A tyrosine flanked by acidic residues, with a cysteine one helical turn before it and a leucine and a methionine further along, marks this site on the Rho-binding antiterminator from Pseudoalteromonas. The binder was an 85-residue helical miniprotein. All structures and effects on binding described here were computed, and only experiments could confirm them.

Target sequence: MTYLPIKCGDYDQLELYCMRANKVTITLDTQTLVGVAKTLENIKGEGEFLVLQEPTNKIIKIRLDKIKTISLA

Starting binder: SRGFEKIKEVVKRVPKRMIRRLREKGESEELIRRLEELLRNIDYMSKEEIIEMFEEIIRIVDDDEESREAKRFIAILIEYLRELN

Computed backbone of the complex, before any changes:
């Protein structure tokens, strides 16, 4: 898998973060984001995204292939 | 909150992923058919009916390493469904 370094079952773990409304720390190539996992979204022509709500209530959509790591905050 | 609507979206995504994987491997037409029936009917099913169908899926899915993780996730979904009111 070239866009997530996480093993088989990665989508299930992401689903659980969203179902449990966990606050997560996400590392990307250039930055670290913290927020509440809200849902997964498939945007046709653009890919699959994690919808994250930052502490400011701003909604950010992160393409799954950009995520280097994700863990409980 | 709207917990049932949130979990219903997750409940739909699981069979979709399973069907994709099974078709790519050329495996089990019977399991694919059951998953497709779930997807066609899920908006009309009670949570109890969804639970029963997920329990049946767990019973018929093989016990290899990849399937074991999927079964574990489905079992978690069943528990979430049972706790909703």
């Amino acid at each position: 898998m070239t866009y997530l370094p996480i093993k088989c079952g990665d989508y299930d773990q992401l689903e659980l973060y969203c179902m449990r409304a966990n606050k997560v720390t996400i590392t990307l190539d250039t930055q670290t984001l913290v927020g509440v996992a809200k849902t997964l979204e498939n945007i046709k022509g653009e890919g699959e995204f994690l919808v994250l709500q930052e502490p400011t209530n701003k909604i950010i959509k992160i393409r799954l292939d950009k995520i280097k790591t994700i863990s409980l905050a | 909150s709207r917990g049932f609507e949130k979990i219903k979206e997750v409940v739909k995504r699981v069979p979709k992923r399973m069907i994709r994987r099974l078709r790519e491997k050329g495996e089990s037409e019977e399991l694919i058919r059951r998953l497709e029936e779930l997807l066609r009917n899920i908006d009309y099913m009670s949570k109890e009916e969804i639970i029963e169908m997920f329990e049946e899926i767990i019973r018929i899915v093989d016990d290899d390493e990849e399937s074991r993780e999927a079964k574990r996730f489905i079992a978690i979904l069943i528990e979430y469904l049972r706790e909703l009111n």

The starting design could not be placed on the target with any confidence. Every change below is in the binder, and each round was compared with the incumbent, the best design up to that point.

Round 1 tried R17→H/E66→L/Y80→F, and predicted binding was reduced. Position 17 lies on the binder's first helix and the other two on its fourth. Neither this variant nor the start settled into a reliable position, so there were no contacts to explain the difference.

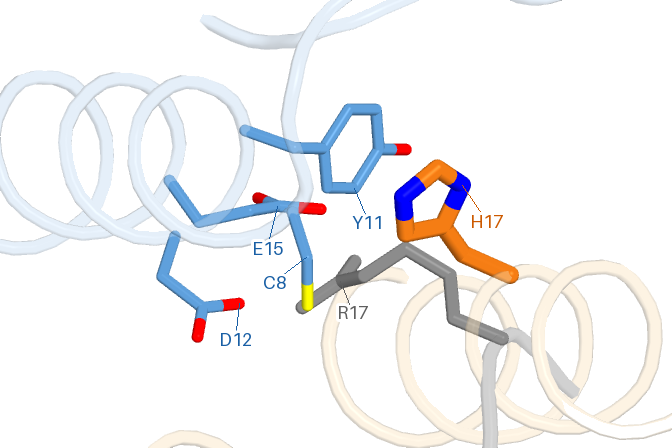
R17→H near target C8, Y11, D12 and E15, with the old side chain in gray, the new one in orange and target residues in blue. Each close-up shows one of several predicted models, with close polar atoms joined by dashes; only those that persist from model to model count as bonds in the text.

In round 2, R17→H/M18→Y improved the modelled interface, and the pair was carried forward. The binder now had a defined position. H17 lay against target Y11 and hydrogen-bonded to target E48, while Y18 covered target C8 and D12 and hydrogen-bonded to the latter. Both side chains combine a flat ring with a hydrogen-bond donor, which plausibly suits a surface that mixes nonpolar patches with carboxylates. H17 had not been enough in round 1, which hints at a role for Y18, but the accompanying changes differed too.

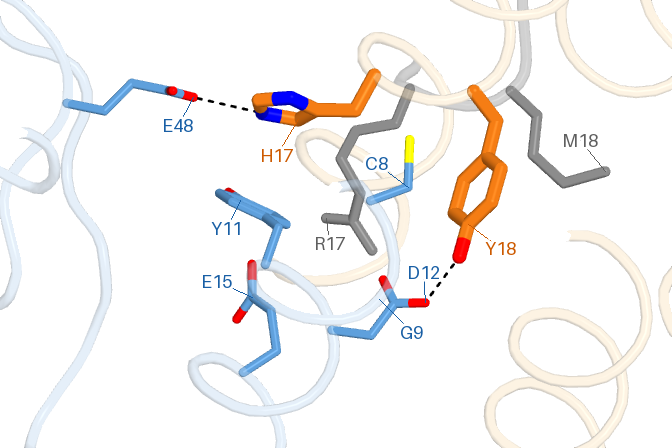
R17→H/M18→Y among target C8, G9, Y11, D12, E15 and E48.

Round 3, V10→A/F73→M/Y80→F, gave a poorer predicted binder. On the first helix, V10 had touched target E15 and M19, and the shorter alanine reached only M19. On the fourth, M73 kept the phenylalanine's contacts with target D12, E15 and L16, and F80 added target L16 and R20 to the tyrosine's M19. Losing bulk at 10 or the rigid ring at 73 may have outweighed that wider reach.

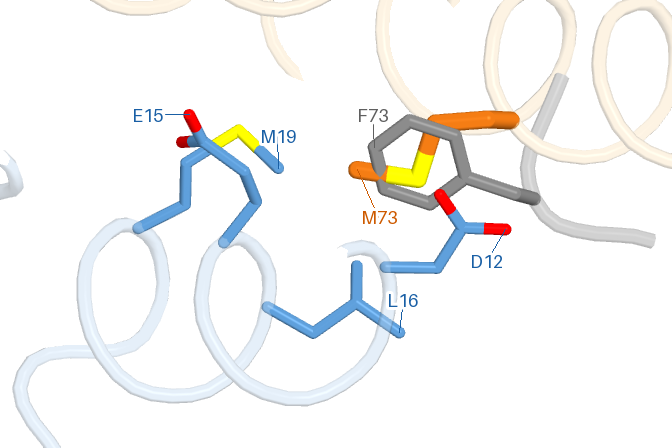
F73→M beside target D12, E15, L16 and M19.

N41→K/E69→L, in round 4, was predicted to be damaging. N41, on the second helix, had made no lasting contact with the target, and E69, on the fourth, had only grazed target G9. The variant no longer docked reliably, which such sparse contacts do not explain.

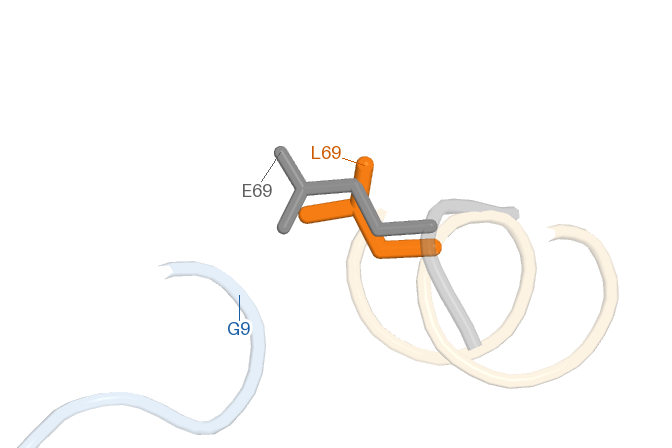
E69→L next to target G9.

With K25→L/E66→L/E69→L in round 5, predicted binding was greatly improved, and all three changes joined the incumbent. E66 had made no regular contact, whereas L66 rested on target C8. L69 covered target C8 and G9, where the glutamate had only brushed G9. Binder R20 also picked up target P5, while position 25 stayed out of the interface.

Cysteine and glycine offer a small, uncharged surface that leucine can cover, and removing two negative charges facing an acidic helix may have helped as well. Yet E66→L and E69→L had each appeared in a losing round, so the gain belongs to this combination.

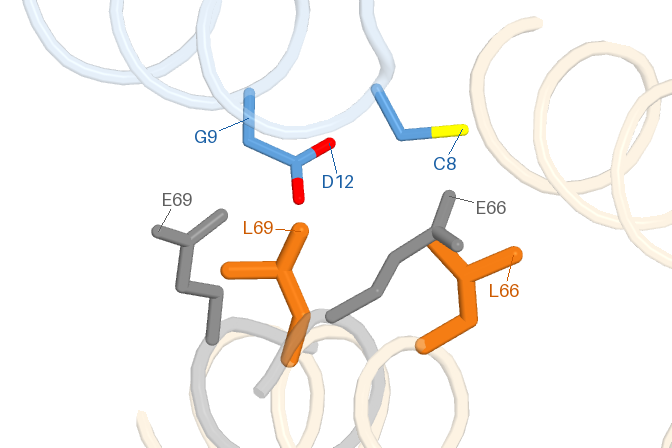
E66→L and E69→L around target C8, G9 and D12.

The round 6 variant, R13→L/V14→I/Y80→F, was expected to be a much weaker binder. R13 had formed a salt bridge with target E15 and leaned on target L40, V14 had sat against target Y11 and E15, and Y80 against target M19. The variant had no dependable placement. Leucine cannot replace the charge pairing, and isoleucine may have crowded the space that valine filled.

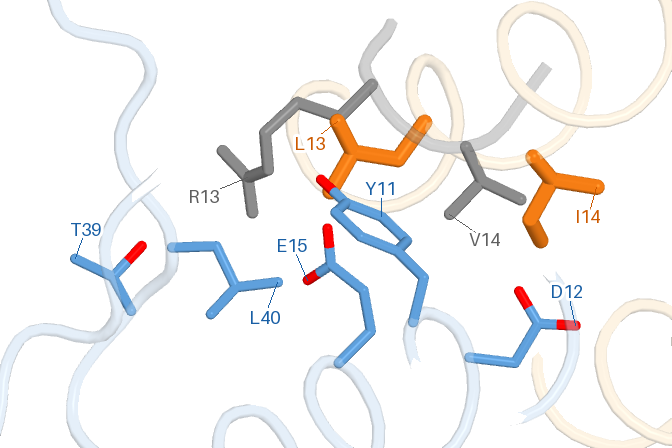
R13→L/V14→I overlaid on the incumbent's pose, with target Y11, D12, E15, T39 and L40.

Round 7 brought V11→A/F73→M/Y80→F, and the modelled interface deteriorated. Binder position 11 did not touch the target in either form. M73 again kept target D12, E15 and L16, F80 added target R20 to M19, and binder I7 gained target M19. However, binder V14 lost target Y11 and E15, and binder R20 lost target P5. That suggests the first helix shifted, perhaps because packing within the binder had changed.

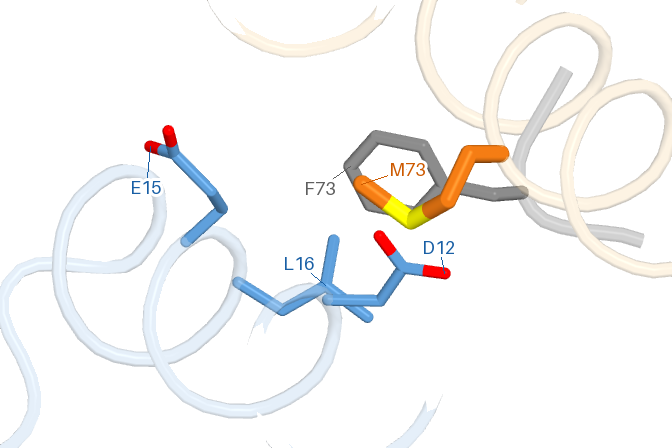
F73→M facing target D12, E15 and L16.

R13→K/F73→Q sharply reduced predicted binding in round 8, and the model could no longer settle on a position for the binder. Lysine keeps the positive charge but lacks arginine's reach and flat guanidinium group, which may matter for spanning target E15 and L40. Glutamine put a polar amide where a ring had covered target D12, E15 and L16. Either change could have been responsible.

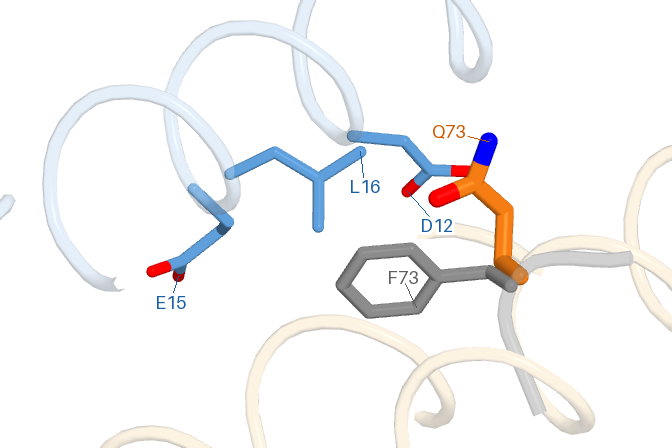
F73→Q superimposed on the incumbent's pose, by target D12, E15 and L16.

Round 9 tested R13→M/V14→F, a far poorer predicted binder. Its placement was again uncertain. Methionine is long like arginine but cannot form the salt bridge to target E15, and phenylalanine was probably too large for valine's spot against target Y11 and E15.

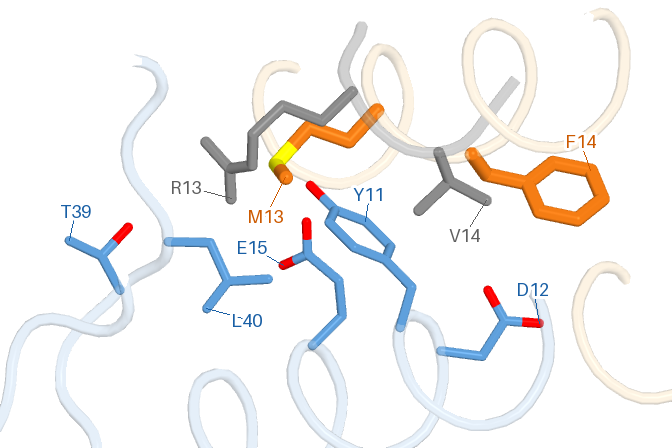
R13→M/V14→F laid over the incumbent's pose, near target Y11, D12, E15, T39 and L40.

In round 10, H17→L/L66→Y was predicted to be severely damaging. The variant lacked a well-defined binding mode. Leucine might still cover target Y11 but cannot make histidine's hydrogen bond to target E48, and tyrosine brought a larger, partly polar group to the spot where L66 had met target C8.

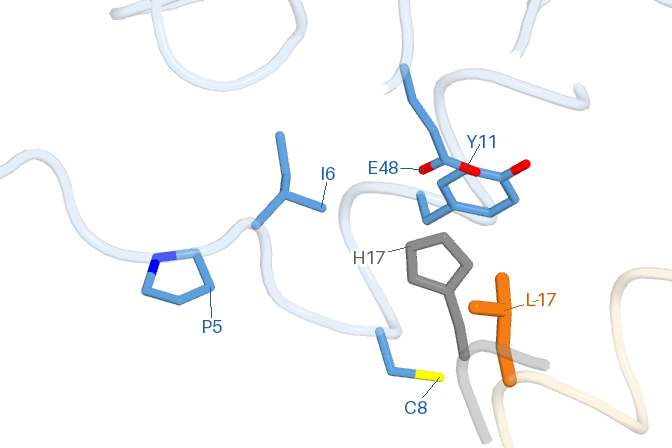
H17→L with target P5, I6, C8, Y11 and E48.

Predicted binding fell steeply with R20→Q/L69→N/Y80→P in round 11. Binder R20 had touched target P5, L69 had covered target C8 and G9, and Y80 had lain on target M19, but no trustworthy arrangement remained. Asparagine offers little nonpolar surface, and proline, which has no backbone NH, could have distorted the fourth helix.

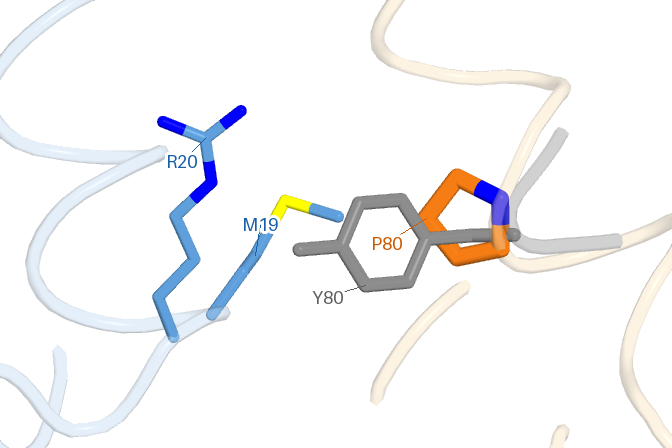
Y80→P placed on the incumbent's pose, beside target M19 and R20.

Round 12, V14→N/R20→A, was expected to give a much weaker binder. It too failed to dock convincingly. Asparagine put a polar group with poor helix propensity into valine's place against target Y11 and E15, while alanine removed the long side chain that had reached target P5.

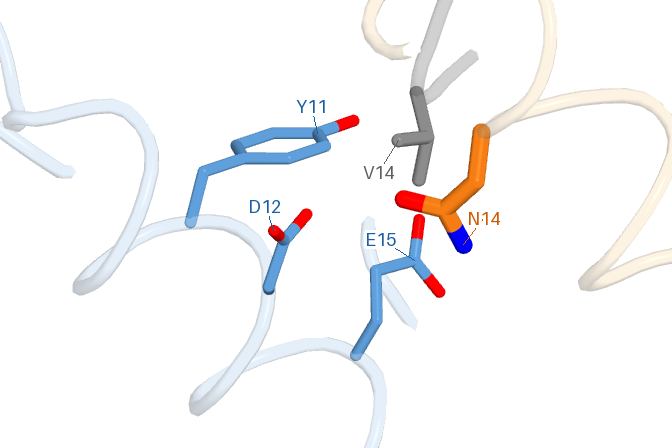
V14→N against target Y11, D12 and E15.

F4→L/R34→M/Y80→F was predicted to be advantageous in round 13, and this variant became the incumbent. Position 4 on the first helix and position 34 on the second had no consistent target contact before or after, and F80 lay on target M19 just as the tyrosine had. A ring without a hydroxyl is a reasonable partner for methionine, but Y80→F had also been part of several losing variants. The contacts at these positions do not account for the gain.

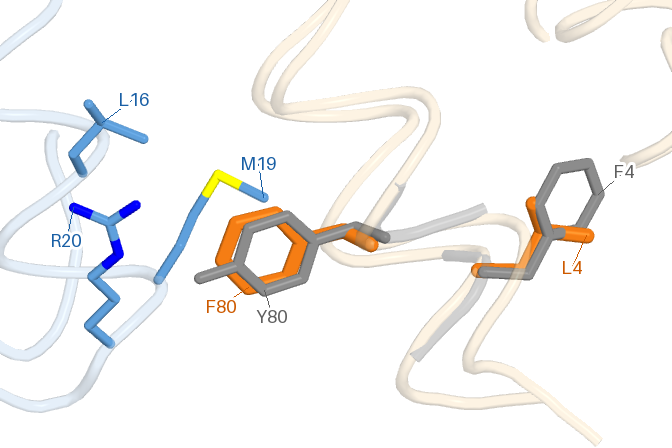
Y80→F and F4→L, shown with target L16, M19 and R20.

Round 14 tried H17→R/L69→Q/F73→M, and predicted binding was reduced. R17 kept target Y11 and replaced the hydrogen bond to target E48 with salt bridges to both E15 and E48. However, Q69 only skimmed target C8, G9 and D12, and M73 kept target D12 and L16 but lost E15. Binder R13 also lost target Y11, and V14 lost both Y11 and E15. The added charge pairing apparently did not make up for the looser fit.

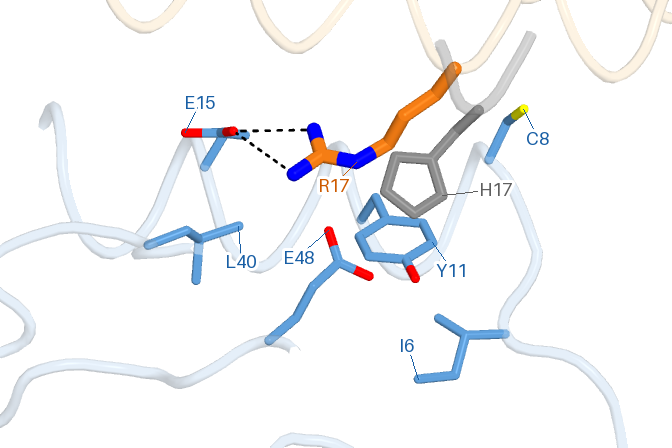
H17→R amid target I6, C8, Y11, E15, L40 and E48.

I50→L/E83→A/L84→I was predicted to be tolerated in round 15, with essentially no difference, so the incumbent stayed. These positions lie on the third helix, at the end of the fourth and in the tail after it. None engaged the target before or after, which fits the neutral result.

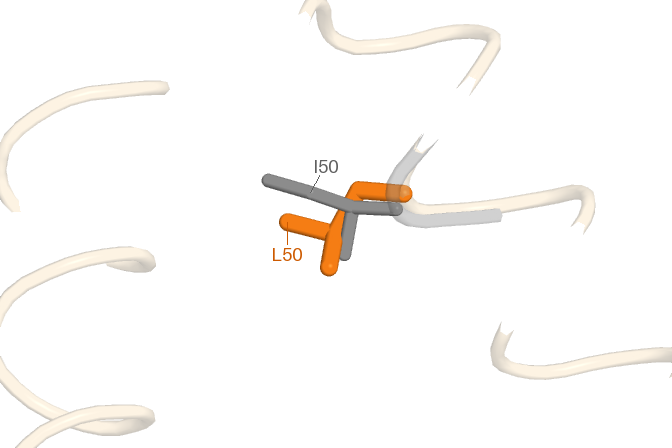
I50→L, with no target residue close enough to draw.

In round 16, R13→K/V14→M/F73→Y made the modelled interface deteriorate badly. The binder's position became uncertain. R13 had been lying against target Y11 and L40 while pairing with E15, and lysine may not manage all of that. Methionine lengthened the side chain facing target Y11 and E15, and tyrosine added a hydroxyl to the ring over target D12, E15 and L16.

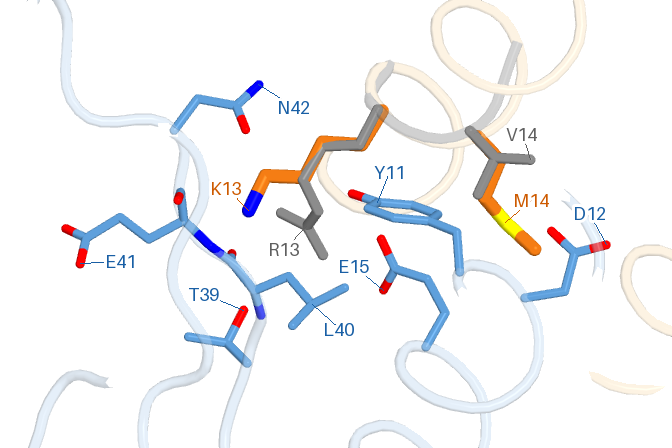
R13→K/V14→M overlaid on the incumbent's pose, with target Y11, D12, E15, T39, L40, E41 and N42.

Round 17's V14→T/R20→I/F80→L gave a much poorer predicted binder. This variant stayed docked, but T14 only brushed target Y11, D12 and E15, where valine had sat firmly on Y11 and E15. I20 lost the arginine's faint contact with target P5 and I6. L80 kept target M19, which binder F73 now touched too. Threonine is nearly valine's shape, so the looser contact suggests that position 14 prefers a fully nonpolar side chain, though it was not changed alone.

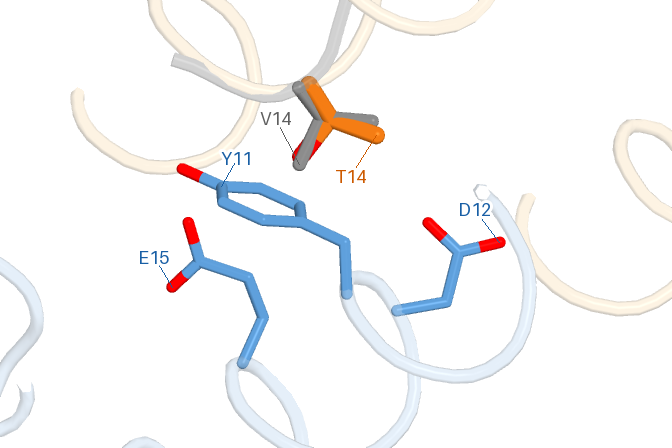
V14→T next to target Y11, D12 and E15.

With H17→F/Y18→F/F80→M in round 18, predicted binding dropped a long way. No reliable complex emerged. The phenylalanines kept rings at 17 and 18 but could not hydrogen-bond to target E48 and D12, which suggests that those polar groups mattered. The swap of a ring for a flexible chain at target M19 may also have contributed.

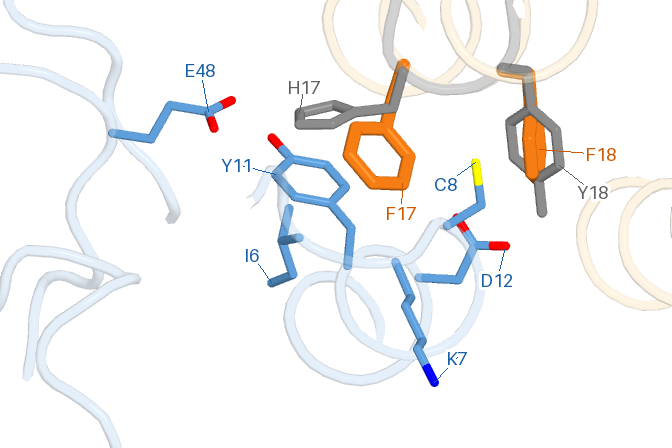
H17→F/Y18→F superimposed on the incumbent's pose, among target I6, K7, C8, Y11, D12 and E48.

R13→Y/R21→V/F73→H, in round 19, was predicted to be highly damaging. The variant could not be positioned with confidence. Tyrosine gave up the salt bridge to target E15, valine replaced an arginine that had only grazed target C8, and histidine offered a smaller, more polar ring to target D12, E15 and L16.

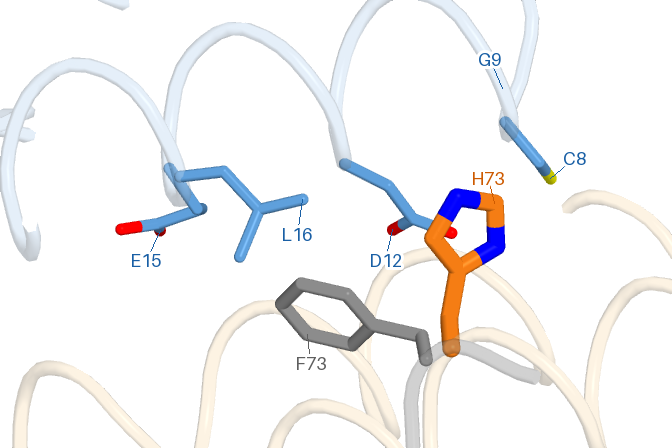
F73→H laid over the incumbent's pose, near target C8, G9, D12, E15 and L16.

The best design overall was the round 13 variant, carrying F4→L/R17→H/M18→Y/K25→L/R34→M/E66→L/E69→L/Y80→F. It had a confidently modelled interface and was expected to be a far stronger binder than the start.

Final binder: SRGLEKIKEVVKRVPKHYIRRLRELGESEELIRMLEELLRNIDYMSKEEIIEMFEEIIRIVDDDELSRLAKRFIAILIEFLRELN

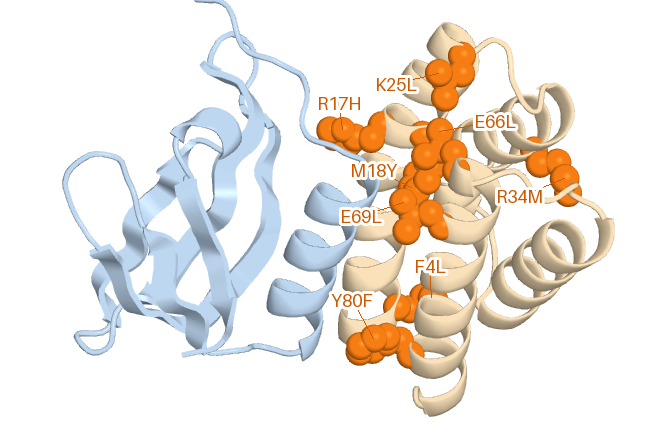
The final complex, with the target in pale blue, the binder in pale orange and side chains that differ from the start as orange spheres.

For this target, the predictions favored two binder helices laid against the target's surface from C8 to M19. The first supplied the polar anchors: arginine at 13 to pair with target E15 and lie on Y11 and L40, histidine at 17 to meet target Y11 and E48, and tyrosine at 18 to cover target C8 and hydrogen-bond to D12. Compact valines completed that face, with 14 against target Y11 and E15 and 10 against target E15 and M19.

On the fourth helix, the predictions favored nonpolar side chains. Leucines at 66 and 69 covered the target's C8 and G9 patch, phenylalanine at 73 spanned target D12, E15 and L16, I76 met target L16, and L77 and F80 met target M19.

The changes to avoid, by these predictions, were replacing R13 (even with lysine), making 14 larger or polar, removing the hydrogen-bonding groups at 17 and 18, putting polar residues back at 69, and exchanging F73. Every round combined several changes, so these preferences are inferences from recurring patterns, and no single position was tested alone.